Side-chain replacements in a minibinder against a DUF429 domain-containing protein

The target is a DUF429 domain-containing protein from Thermoprotei.

Target sequence: MIFCGLDLAVKKEDVLVKIIDVNLYHKIIKIFECKDLIKLVNEIMDCDVLAIDSPFSLSIGYRSVDKEMIKEGFRVFPPNFIKDLVKKNLNLLDLLKEKGFKGSIVETHPRSSEKASKIDREMIMRVINHPLSRDEADAFLCALTAIAFKKRISKMFKAEDGEIHILSDQAFSLLNQFVNKKIIIERFRC

Starting binder sequence: MDLEAMSTEELWELLAQYGMVGRFSEEDLEELAREVDRSPSDDNPDGATILEIARILLRRAREAQ

In silico complex, binder last:
Amino acid sequence: MIFCGLDLAVKKEDVLVKIIDVNLYHKIIKIFECKDLIKLVNEIMDCDVLAIDSPFSLSIGYRSVDKEMIKEGFRVFPPNFIKDLVKKNLNLLDLLKEKGFKGSIVETHPRSSEKASKIDREMIMRVINHPLSRDEADAFLCALTAIAFKKRISKMFKAEDGEIHILSDQAFSLLNQFVNKKIIIERFRC
Amino acid sequence: MDLEAMSTEELWELLAQYGMVGRFSEEDLEELAREVDRSPSDDNPDGATILEIARILLRRAREAQ
């Protein structure tokens, strides 16, 4: 299975992380820095689960799903604060549907995942023995959330206007699965 | 208009008009600034205003320490 995390941005490269279980002893982590949306879409097509750090709908003010997160002490911001990012995400989602993407797609929030799971960038870099930028660490947290979603151990927030998954305190066990394995890091531009 | 001339309370009220609920800690304001900066836009003047308000509030909170 291929678990994917996506950190979108408007005027800099998008970051896609793929976590691939090759066998019991080897994991491949592919890190993509993409300027081209069509090439990004093409790279996503083999993902079994994709977790994206961006709202899936526009809203002036908080969505109902955002309010569910706020009730539990998580800090999220209204989608209209990042309007062009949301529009880019909606375009991405439309392109994936048009190309027949068959995997699961979930909205996530890596900052909230970091707080809930206590998995941060420094911990990730230590476990995979490789440096990551802040954006790459965010995409990696999204990819971990894709795994947590598939294993049904993600923390879910749901309302009439959306569904958001983040890592929970159960997610620390996912990071331990990288310990004592051969981890191959591959970097690409698209 | 002149955001620096507005009181801290007026700046919080302006953020509430943009749909923000409650007050943010310094850490929350830093995350707000980072999040808005992911979506710089010629078509989102509200984003630029929100970013400037966050920066002013951060500076004022740090000066009060």

All structures and effects on binding are a computational model's predictions, not measurements.

The first variant carries the binder replacements E31D, R34H and R38K, and its predicted engagement with the target remains steady. D31 keeps the salt bridge to target R134. H34 trades salt bridges with target D135 and D138 for a hydrogen bond to D135, while K38 still pairs with target D7 but loses D53. The shorter side chains seem tolerated as a group, and the starting design stays the best so far.

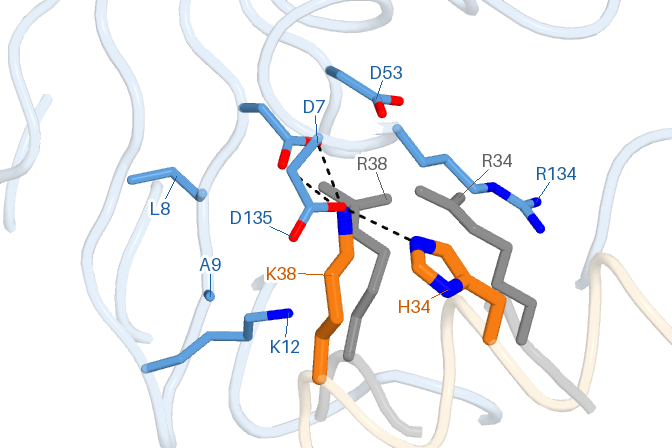
R38K and R34H near target D7, K12, D53, R134 and D135, with old side chains in gray, new ones in orange and target residues in blue. The close-ups each come from a single predicted structure, whose polar contacts are dashed; some don't hold up in repeat predictions, and the text doesn't count them.

With Y18E in place, the binder is predicted to match the starting design. Like the tyrosine, E18 touches target F81 and makes a backbone hydrogen bond to target N80. That bond needs no particular side chain, which may explain why the ring is dispensable. The replacement is not kept.

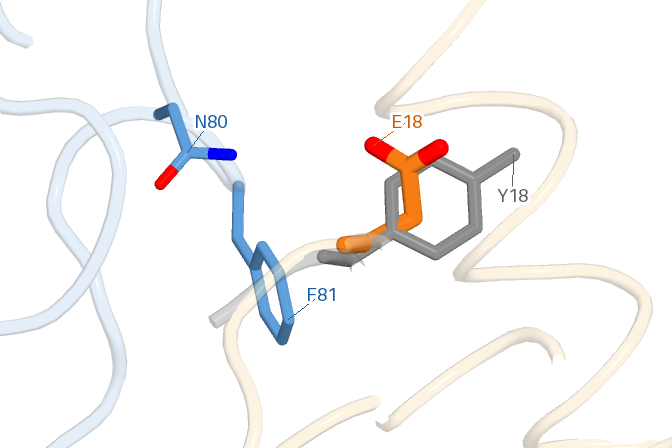
Y18E beside target N80 and F81.

Binding is next evaluated for E31I with V36D, which hurts it in the prediction. The model cannot place this variant reliably, so its contacts are unknown. Isoleucine cannot form the salt bridge from E31 to target R134, and aspartate puts a charge where V36 lay against target F81. Either could be costly, and both are dropped.

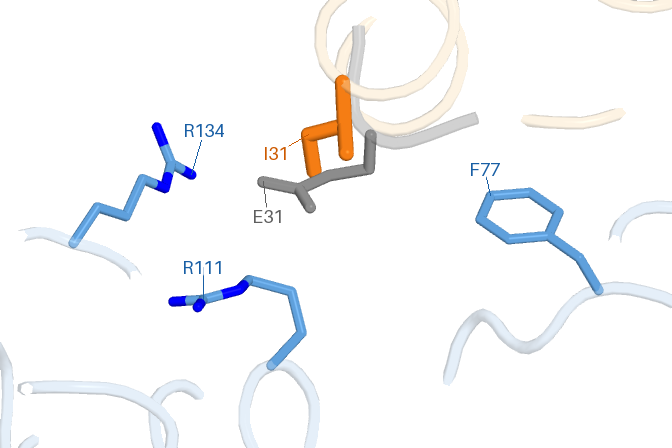
E31I, overlaid on the earlier design's pose, with target F77, R111 and R134.

Under Y18W and P40R, the interface is expected to become stronger. W18 keeps the contacts with target N80 and F81, and binder L15 now also reaches F81. R40 sits near the like charge of target K11, hardly an obvious advantage. Binder R38 meanwhile exchanges target D53 for D135 and adds a backbone hydrogen bond to K11. These shifts may contribute, but neither replacement can be credited alone. The variant becomes the best design so far.

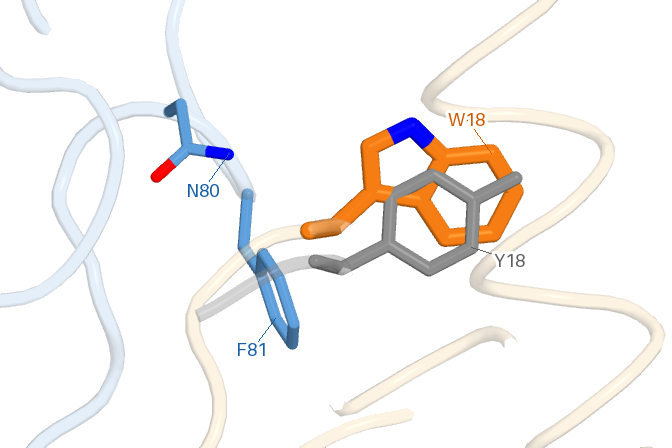
Y18W beside target N80 and F81.

Introduced into that design, M20A produces a predicted gain in binding. The methionine only grazes target Y62, P78 and F81, whereas alanine rests against F81. A small side chain may let this binder loop settle more easily, although the contacts offer only a partial explanation. A20 is carried forward.

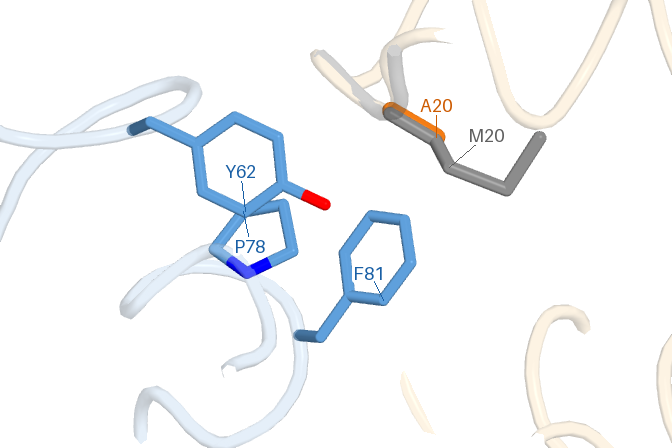
M20A among target Y62, P78 and F81.

The W18R variant's engagement with the target likely intensifies. Arginine retains the backbone bond to target N80 and the contact with F81, while a salt bridge from binder D46 to target K83 disappears. The contacts do not account for the improvement. R18 joins the best design so far.

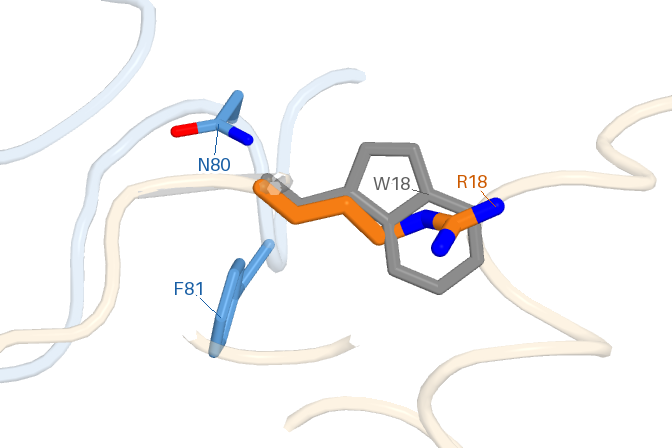
W18R beside target N80 and F81.

With E35L, R38K and N44D in place, the binder is predicted to outbind the best design so far. E35 only brushes target F77 and I82, while L35 lies against both, a natural setting for a nonpolar side chain. K38 preserves the salt bridges to target D7 and D135 and the backbone bonds to V10 and K11. D44 gains a salt bridge to target K83, despite the nearby like charge of D84. Binder E31 and D46 also regain bridges to target R111 and K83, respectively. The individual contributions cannot be separated, and all three replacements are kept.

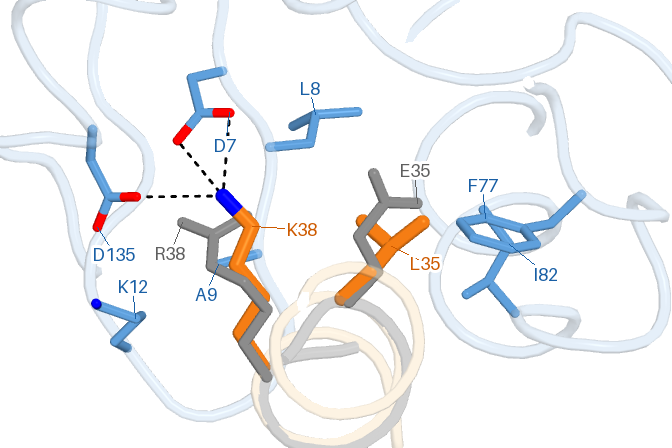
R38K and E35L with target D7, K12, F77, I82 and D135.

Evaluated together, R18A and A20S hurt predicted binding. The backbone bond from position 18 to target N80 survives, and both new residues touch target F81. The bridge from binder E31 to target R111 is lost, but it also vanished with the favorable M20A, so the contacts leave this decline unexplained. R18 and A20 stay.

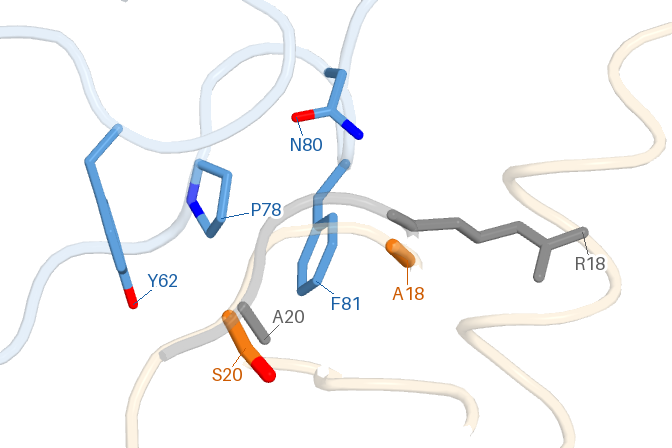
R18A and A20S near target Y62, P78, N80 and F81.

Under R34Y, the modelled interface becomes neither stronger nor weaker. Tyrosine gives up the salt bridges to target D135 and D138 but hydrogen-bonds to K12 and D135. It also lies against target R134 without arginine's like charge. These effects plausibly cancel, and R34 is retained.

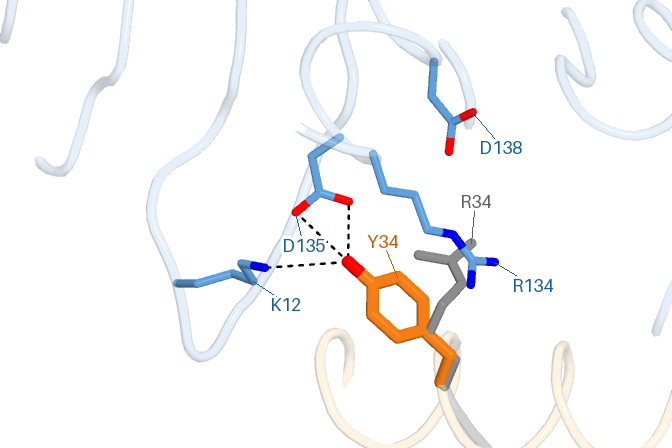
R34Y with target K12, R134, D135 and D138.

Introduced into the best design so far, F24L, E31M and D42S produce a large predicted loss in binding. No dependable binding geometry emerges. The replacements remove an aromatic ring that touched target R75, F77 and F81, along with the acids that paired with target R111, R134 and K11. Any of these losses could matter, and the variant is discarded.

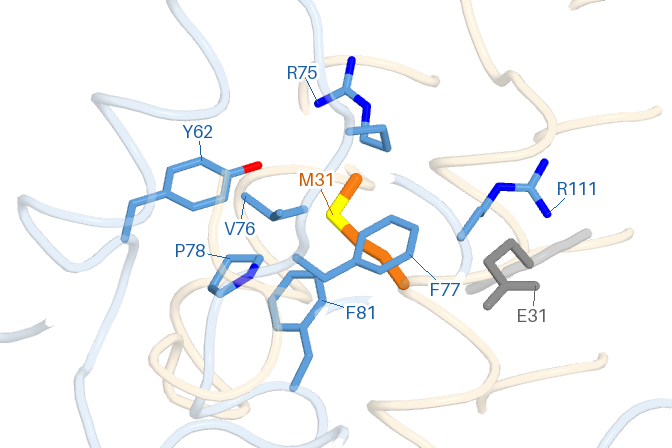
E31M, overlaid on the earlier design's pose, with target residues including R75, F77, F81 and R111.

In the variant with L32F, R34F and S41A, engagement with the target likely fades sharply. F32 still meets target F77 and F81, though its ring may fit less well than leucine. F34 loses the salt bridges to target D135 and D138 and, unlike histidine or tyrosine, cannot offer a side-chain hydrogen bond instead. A41 keeps only its backbone bond to target D84. The cause cannot be narrowed to one replacement, and none is kept.

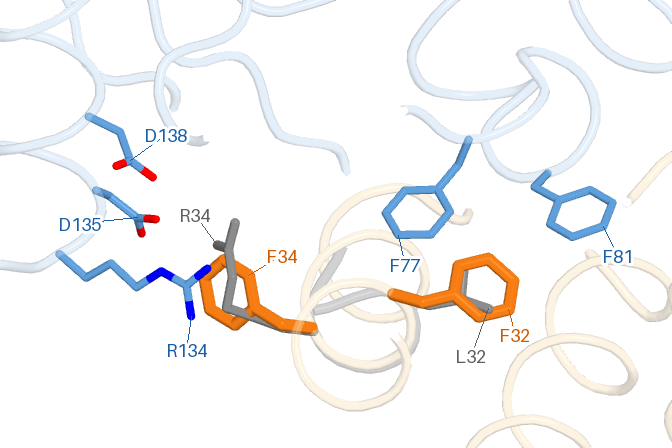
R34F and L32F with target F77, F81, R134, D135 and D138.

With F24N, E31D and S39N in place, the binder is predicted to fall far short of the best design so far. N24 hydrogen-bonds to target R75 but leaves F77 and F81. D31 loses its salt bridges and its contact with F77, although the same replacement was tolerated in the first variant. N39 bonds to the backbone of target V10, giving up I82 and the backbone bond to L85. Binder L35 also parts from F77, suggesting a general loosening of the nonpolar contact. The variant is set aside.

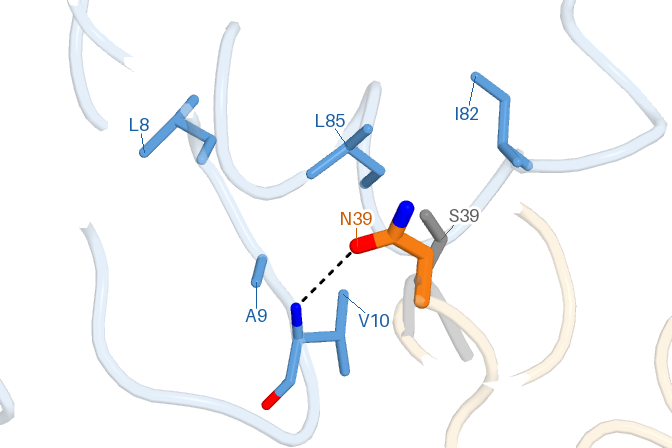
S39N among target L8, A9, V10, I82 and L85.

Evaluated alone, L32N greatly hurts predicted binding. Asparagine still touches target F77 and F81, but it presents a polar amide to aromatic rings, probably a poor return for shedding its water. Binder E31 also loses its bridge to target R111. L32 stays.

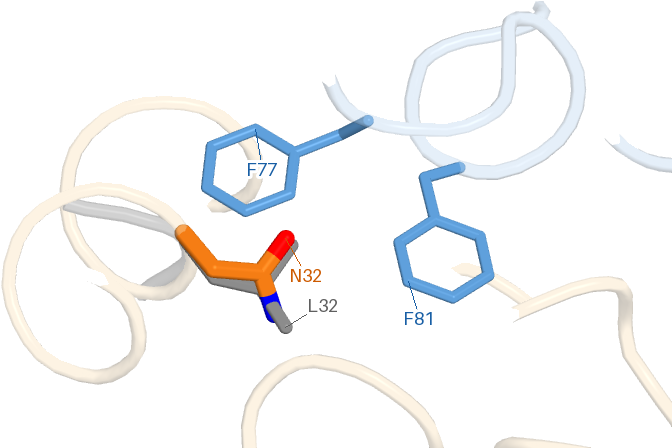
L32N against target F77 and F81.

Under R34K and R40I, the interface is expected to become much weaker. The model finds no trustworthy placement for this binder. Lysine keeps the charge that R34 offered to target D135 and D138, and isoleucine removes a like charge near target K11, so simple electrostatics does not explain the result. Neither replacement is adopted.

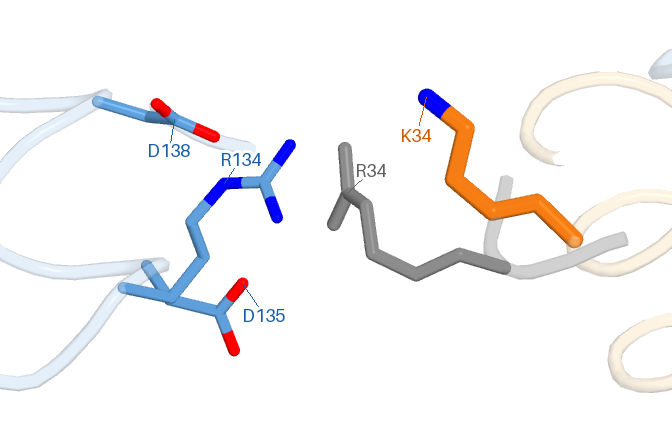
R34K, overlaid on the earlier design's pose, with target R134, D135 and D138.

Introduced into the best design so far, L32A produces a large loss in computed binding. Alanine touches target F77 but no longer reaches F81. Binder L15 also loses F81, and binder R34 loses its bridge to target D138. Nonpolar character alone therefore seems insufficient without leucine's bulk, and L32 is again retained.

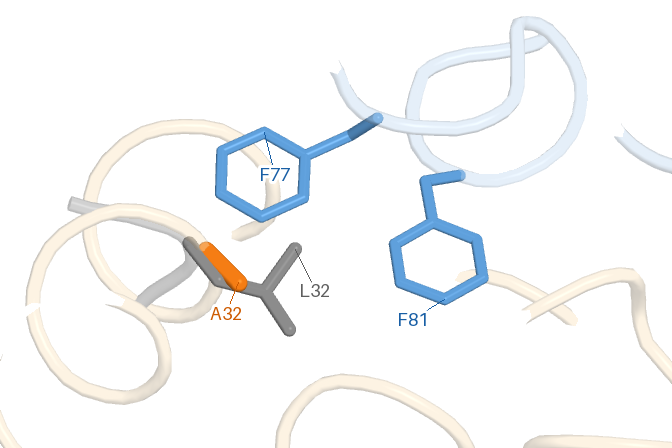
L32A with target F77 and F81.

Engagement with the target likely fades markedly in the variant with L32W and D44S. W32 contacts target F77 and F81, but binder E31 loses its contact with F77, perhaps through crowding. S44 gives up the salt bridge to target K83 and makes only marginal contact with K83 and D84. Either replacement could be responsible, and neither is kept.

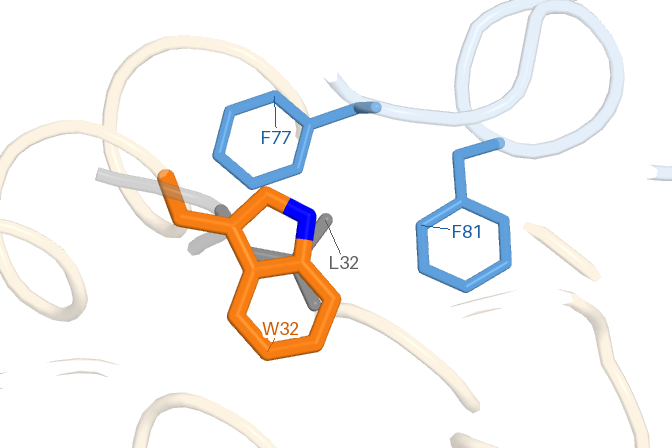
L32W against target F77 and F81.

The best design overall is the one reached with E35L, R38K and N44D. It differs from the start by Y18R, M20A, E35L, R38K, P40R and N44D, and is predicted to bind far better, with a confidently modelled interface.

Final binder sequence: MDLEAMSTEELWELLAQRGAVGRFSEEDLEELARLVDKSRSDDDPDGATILEIARILLRRAREAQ

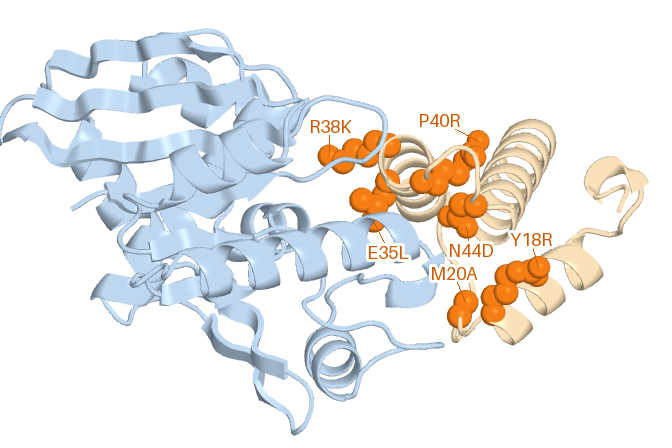
The final complex, with the target in pale blue, the binder in pale orange and the side chains that differ from the start as orange spheres.

The predictions favor a binder that covers target F77, F81 and I82 with well-fitted nonpolar side chains, here L15, F24, L32, L35 and I50. The clearest requirement is leucine at binder position 32, where a smaller or a polar residue is very costly by itself and aromatic rings appear only in much poorer variants. At the edge of this patch, alanine is preferred to methionine at position 20. Position 18 bonds to target N80 through its backbone and accepts varied side chains, with arginine faring best.

Around the patch, the favored design offers complementary charges: binder D28 to target R75, E31 to R111 and R134, K38 to D7 and D135, D42 to K11, and D44 and D46 to K83. Position 34 accepts arginine or tyrosine, both able to bond to target D135. Binder S39 and S41 hydrogen-bond to target L85 and D84, respectively. The predictions caution against losing the ring at 24, the acid at 31 or these serines, and against placing a charge at 36, although each of those changes was tested only alongside others.